Reading a nanobody's interface with an LTD domain-containing protein

The surface this nanobody covers is a patch of strands and loops on an LTD domain-containing protein, where hydrophobic side chains lie among threonines and charged groups. Every structure and outcome here is a computer's prediction, with no laboratory measurement behind it.

The target, possibly one domain of a longer protein: MRIIAALINPEGHDYGLESVTLLNTTPDSLDLDDWAIVDKNKKRAYLSGSIGAGETLRITLSGKDVQLSNKGGIITLLDRKGLKVDGVSYTKKEASRSGWTMVF

The starting nanobody: QVQLVETGGGLVQPGGSLRLSCTASGFTFSNYIMTWYRQAPGKQRELVAVIGGNGDRANYTDSVRGRFTISRDNTKNMVYLQMNSLKPEDTAVYYCNVLDMNSWGQGTQVTVSS

The two are predicted to dock like this:
């Protein structure tokens, strides 16, 4: 599982909300129940559902838990046991462009 | 309405090269991450490459890293995949798409015969 993209500043984008896109790099379908996206402030957004082998999944963030800072930050993916599976960082400059989905 | 048309596939010998093209319309092209996927016979469709809206960042699946290059021309609404050092395992139908879009075109066949 990898974090491959994020919509950090959604203003002007058709999606309308912050999001994180995941890629299942494994040959197996994965159950995402109790997996979590974590922001730089260690707030957690818990995941659900499944992702097939080689598939991508866009996780929309409601803003209730995780908020992706426009001042720069980190995004961490935890498995159901709370272990870090992946992490990415972005700068304030990278986050300042509204409506732009960033690749990692 | 989003439309994506892939071209440039063909038959090539191992070690050869191909350049795939994708023409996009129906959306603000530069705002979206563009992708190439491929599907080999009997296998699931897999992500090959992604490129950010302004083209400054790209990423690749490990099996093609160093051999394939994704690029885009936002003035022409085009996405490209330069495929070098082709191997028989690269044989597949190749598709361009907007990241996480579930609308697929016909694709373009790439065949690498040993």

Numbering runs sequentially along each chain, without an antibody scheme. All mutations are in the binder. Each trial is compared with the working design, the best so far, which at first is the starting nanobody.

Q: Are Y32M and R57I together bad news for binding?

A: Yes, binding is predicted to fall. Binder Y32 in CDR1 lies against target H13 and Y15 and hydrogen-bonds to D14. Binder R57 in CDR2 forms a salt bridge with target E94 and contacts M102 and V103. Neither replacement can supply those polar bonds, and the variant finds no reliable pose.

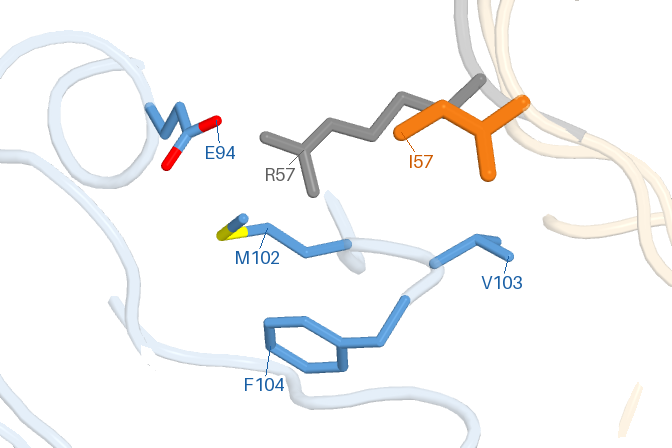
R57I near target E94, M102 and V103, with the old side chain gray, the new one orange and target residues blue. These views use one predicted model apiece and draw its polar contacts as dashes; the description keeps to bonds found in a majority of the models.

Q: What happens to binding with I51L and N54H?

A: It likely stays put. In CDR2, leucine grazes target V103 as isoleucine does, and histidine takes over asparagine's packing against target W100. Similar contacts fit a similar result, and the working design stands.

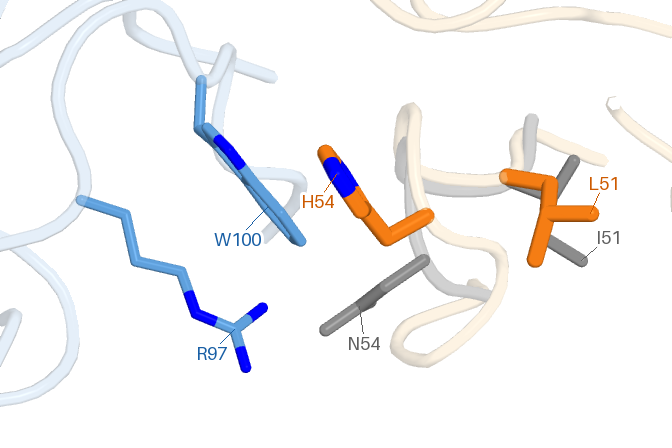
N54H and I51L with target R97 and W100.

Q: Is binding diminished by I33N, G52S and D100W?

A: Yes, in the prediction. Binder I33 in CDR1 rests on target T101 and V103, while binder D100 in CDR3 hydrogen-bonds to target T21 and T56. Asparagine makes the first site polar, tryptophan may crowd the second, and serine adds a little bulk in CDR2. With no dependable pose, their effects cannot be separated.

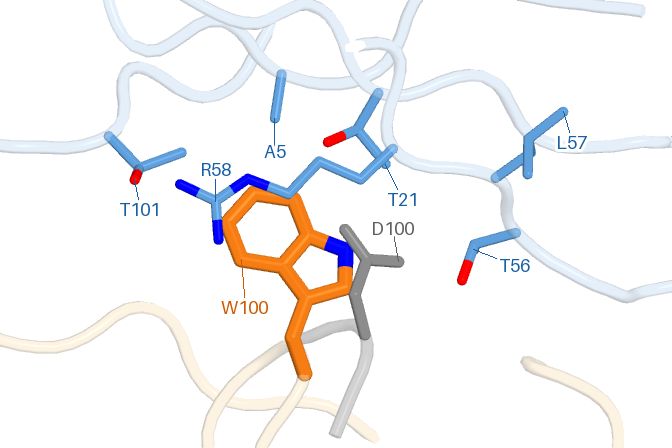
D100W with target T21, T56 and R58.

Q: How would you describe the impact of Y32L and D100G?

A: Negative, most likely. Leucine lacks the hydroxyl and ring that binder Y32 offers target H13, D14 and Y15. Glycine leaves no side chain to reach target T21 and T56. Either loss could explain why the binder cannot be placed reliably.

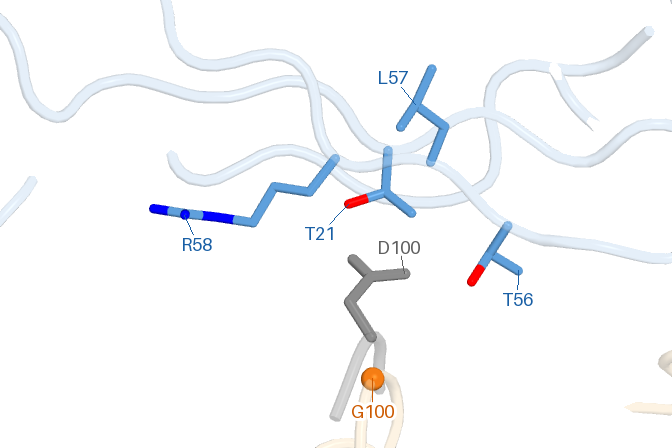
D100G with target T21, T56 and R58.

Q: Do G53P and D100N undermine what the working design does well?

A: No, they are predicted to build on it, and both are carried forward. Binder G53 in CDR2 only skims target W100, whereas proline packs against it and may stiffen the loop. Binder N100 gives up the hydrogen bond to target T56 but still bonds to T21 and leans on R58. Proline against an aromatic ring is an appealing explanation, though either mutation could be responsible.

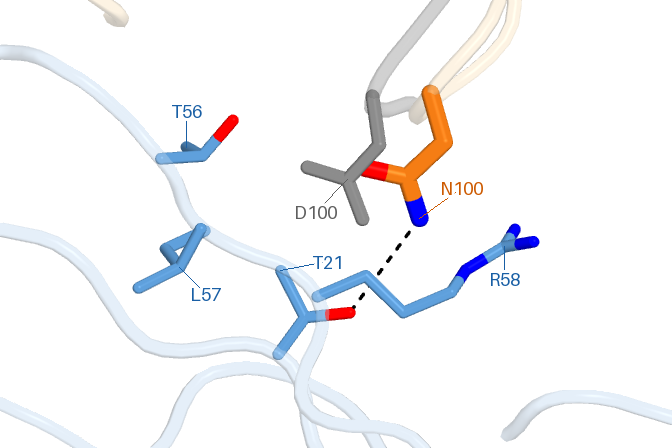
D100N with target T21, T56 and R58.

Q: With I51G, R57E and N100S, would binding remain the same?

A: No, it is expected to drop sharply, and no convincing pose emerges. Glutamate puts a negative charge where binder R57 pairs with target E94, inviting repulsion. Serine may be too short to reach target T21, and glycine may loosen CDR2.

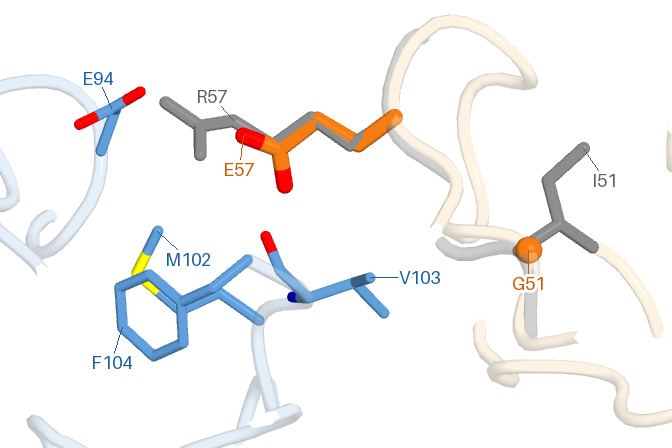
R57E and I51G, laid onto the earlier design's pose, with target E94 and V103.

Q: Are I51T, G52L and A58T bad news for binding?

A: Yes, very bad, the prediction suggests. The original CDR2 residues each only brush target V103, so lost contacts hardly explain why the variant has no trustworthy pose. Leucine may not fit in glycine's space, or the loop may change shape.

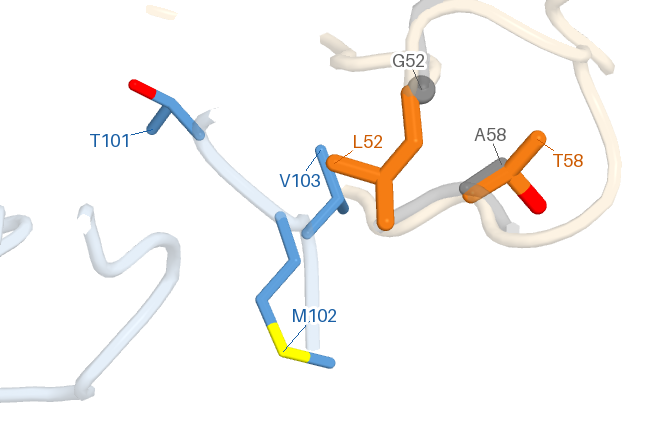
G52L and A58T, laid onto the earlier design's pose, with target T101, M102 and V103.

Q: What happens to binding with G52P and P53D?

A: It likely goes far down, and the binder's placement becomes uncertain. Proline restricts the backbone where binder G52 passes target V103, and charged aspartate replaces the ring that sits on target W100. A proline moved along a loop need not do the same job.

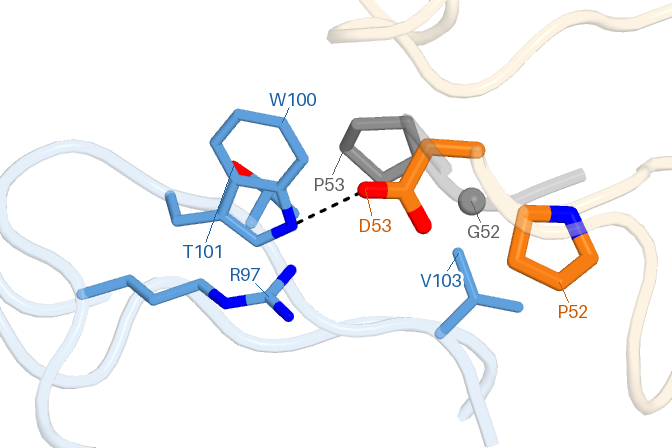
P53D and G52P with target W100, T101 and V103.

Q: Is binding diminished by G52S and N54A?

A: No, it is predicted to be about the same, and neither is kept for now. Serine packs against target V103 more fully than glycine, while alanine loses steady contact with target W100. Elsewhere, binder N31 gains a backbone hydrogen bond to target H13, and binder Y32 settles against target D14. Gains and losses may cancel.

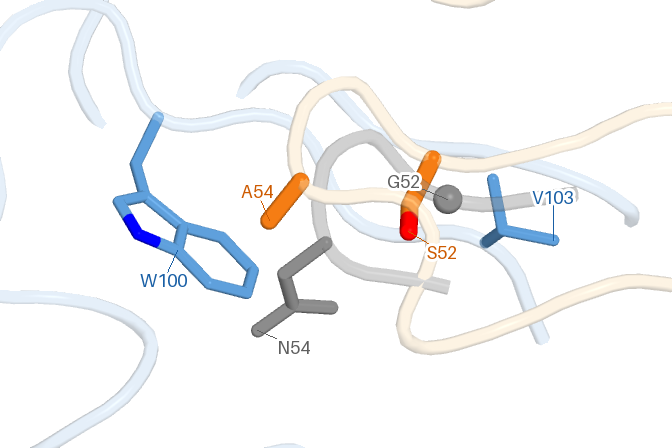
G52S and N54A with target W100 and V103.

Q: How would you describe the impact of I33R, R57D and L99V?

A: Strongly negative, most likely, with no reliable pose. Aspartate brings a like charge toward target E94, and a long, charged arginine replaces the isoleucine lying on target T101 and V103. Valine shortens CDR3's L99, which here only grazes target A5. The charge reversal is one suspect among several.

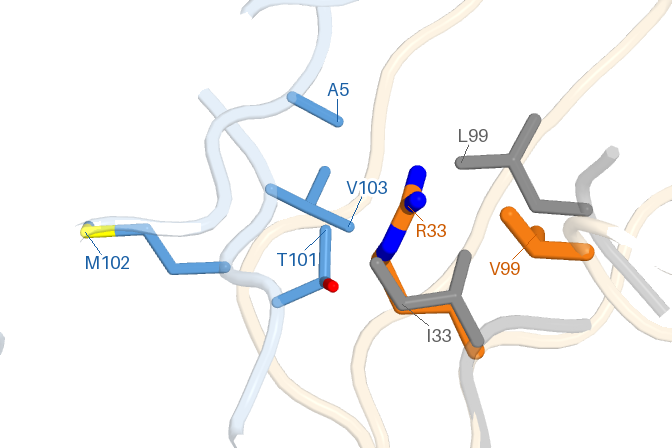
I33R and L99V, laid onto the earlier design's pose, with target A5, T101 and V103.

Q: Do G52Y and N100R undermine what the working design does well?

A: Yes, severely, according to the prediction. Tyrosine demands far more room beside target V103 than glycine. Arginine replaces the amide bonded to target T21 and brings positive charge toward target R58. Crowding or repulsion could account for the lack of a settled pose.

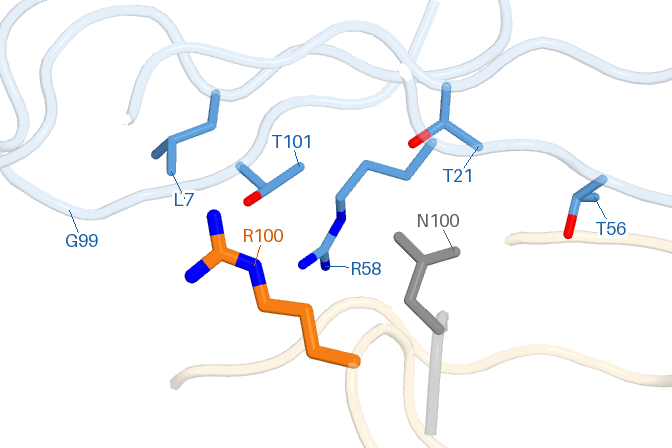
N100R, laid onto the earlier design's pose, with target T21, T56 and R58.

Q: With N31F, G52M and N54S, would binding remain the same?

A: No, a large decrease is predicted, without a dependable pose. Binder N31 has no steady contact to lose, and position 54, by target W100, has already accepted histidine and alanine. Suspicion falls on another bulky residue at 52, beside target V103, though the new phenylalanine could also interfere.

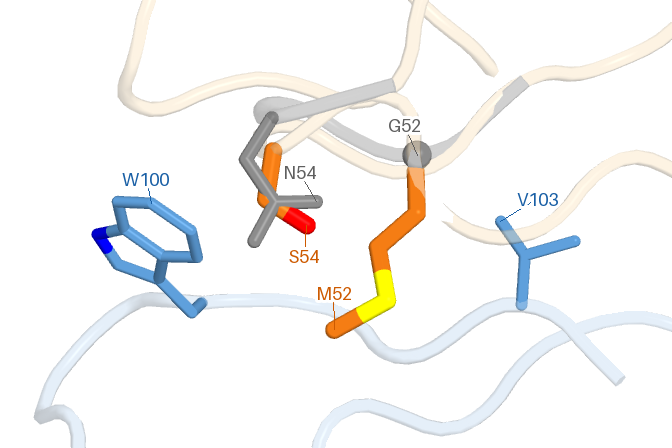
G52M and N54S with target W100 and V103.

Q: Are V50A and R57T bad news for binding?

A: Yes, the predicted loss is large. Binder V50 and R57 both press on target V103, and the arginine also bonds to its backbone and pairs with target E94. Shortening both probably strips away that support, and no credible pose remains.

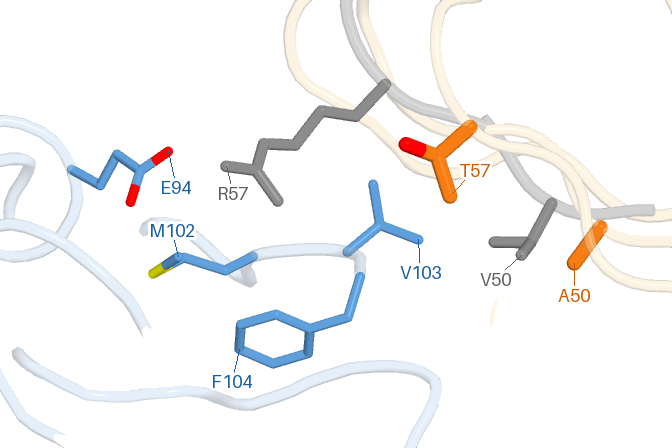
R57T and V50A with target E94, M102 and V103.

Q: What happens to binding with R57K and L99H?

A: It likely falls steeply, with the pose left unresolved. Lysine keeps the positive charge but may be unable to engage both target E94 and the V103 backbone as arginine's broad tip does. However, histidine also makes binder position 99, near target A5, more polar, so lysine cannot take all the blame.

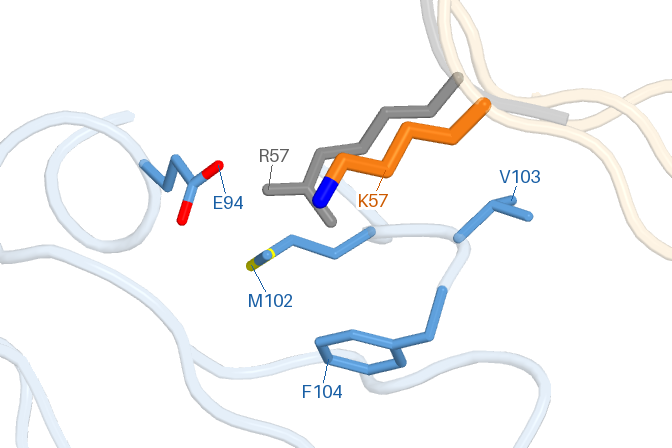
R57K with target E94, M102 and V103.

Q: Is binding diminished by I33E, I51Y and L99M?

A: No, it is predicted to hold about level, and the working design stays. Binder E33 gives up packing on target V103 but forms a salt bridge with R58 and a hydrogen bond to T101. Methionine reaches target I4 and T21, while tyrosine still only brushes target V103. Binder N100 loses its bond to target T21, which may offset the gains.

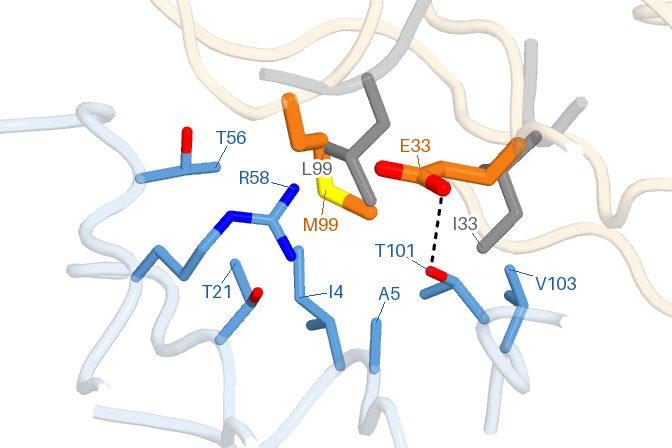
L99M and I33E with target I4, T21, R58 and T101.

Q: How would you describe the impact of I33P, G52S and N54A?

A: Strongly positive, most likely, and all three join the working design. Binder P33 keeps contact with target T101 but leaves V103, against which binder S52 now packs. Binder A54 rests on target W100. Since G52S and N54A alone changed little, I33P makes the difference, at least in their company. The contacts do not show why, but proline may hold CDR1 in a favorable shape.

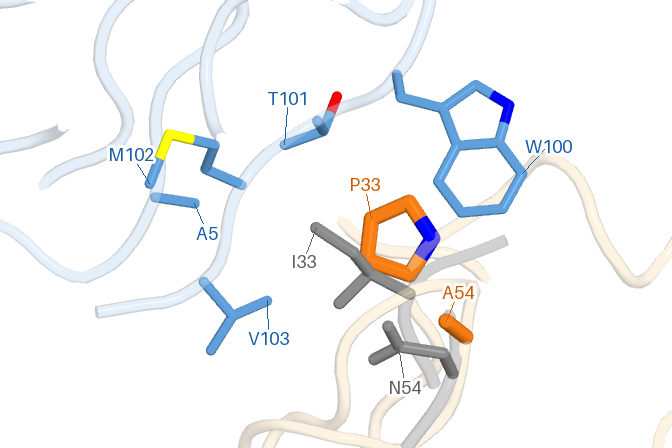
I33P and N54A with target W100, T101 and V103.

Q: Do I51L and L99N undermine what the working design does well?

A: Yes, a large loss is expected, and no firm pose is found. Leucine at 51, just touching target V103, was tolerated earlier, which points toward L99N. Binder L99 now packs against target T21, and a shorter, polar amide probably serves that spot poorly.

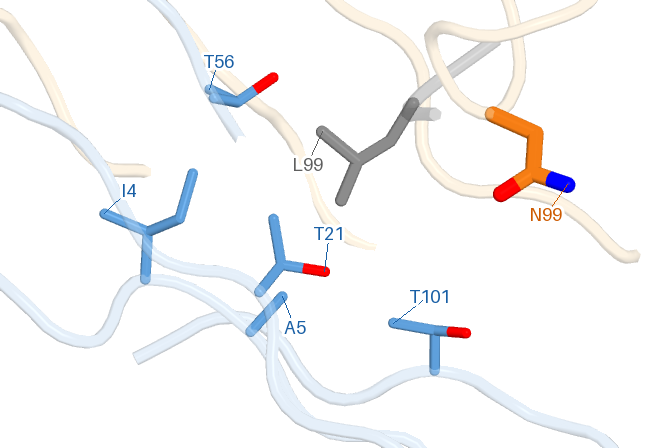
L99N, laid onto the earlier design's pose, with target I4, T21 and T56.

Q: With N100D and M101G, would binding remain the same?

A: No, it is predicted to decrease. Binder D100 hydrogen-bonds to target T56 as well as T21, though it no longer packs against R58, and binder N59 gains a bond to target R2. Binder position 101 has no steady contact either way, but glycine could loosen CDR3. Added hydrogen bonds do not guarantee improvement.

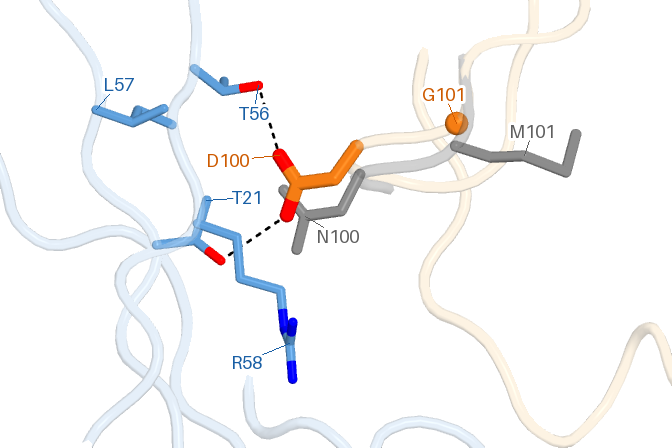
N100D and M101G with target T21, T56 and R58.

Q: Are N31L, P53M and N59D bad news for binding?

A: Yes, binding is predicted to weaken. Leucine and methionine both pack against target W100, and aspartate trades a hydrogen bond to the target's F104 backbone for a salt bridge with R2. Binder P33 gains contact with target V103, but binder A54 leaves target W100 and binder L99 leaves target T21. The binder may have shifted at a net cost.

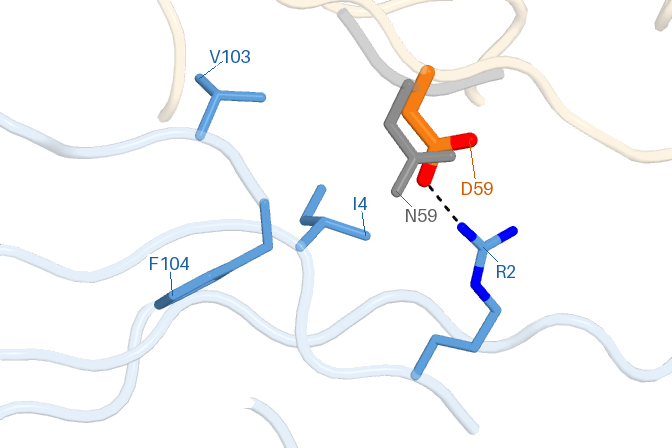
N59D with target R2, V103 and F104.

The best design overall carries I33P, G52S, G53P, N54A and D100N. It is predicted to bind far better than the start, with moderate confidence in the modelled interface.

Its sequence: QVQLVETGGGLVQPGGSLRLSCTASGFTFSNYPMTWYRQAPGKQRELVAVISPAGDRANYTDSVRGRFTISRDNTKNMVYLQMNSLKPEDTAVYYCNVLNMNSWGQGTQVTVSS

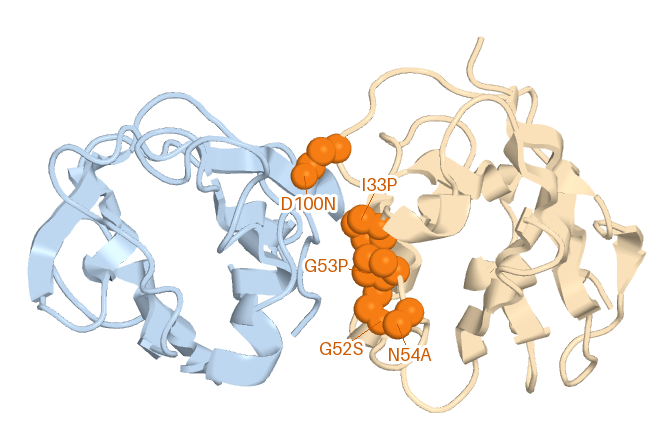
The whole final complex, target pale blue and binder pale orange, with side chains that differ from the start as orange spheres.

For this target, the predictions favor compact side chains along its W100 to V103 stretch: binder P33 on target T101, binder P53 and A54 on target W100, and binder V50 and S52 on target V103. They favor arginine at binder 57, facing target E94, a hydrophobic leucine or perhaps methionine at binder 99, and asparagine at binder 100, by target T21 and R58. The unchanged framework contributes too, with binder L47 on target L23 and T56, binder Y37 and Q44 bonding to target T56 and E55 respectively, and binder D62 pairing with target R2.

The predictions argue against replacing binder R57 or Y32, putting anything larger than serine at binder 52, making 99 polar, or placing very large or very small residues at 100. Those warnings are inferences from combined mutations. Binder positions 51 and 54 appear more forgiving, and a new salt bridge seems worth little if the surrounding fit suffers.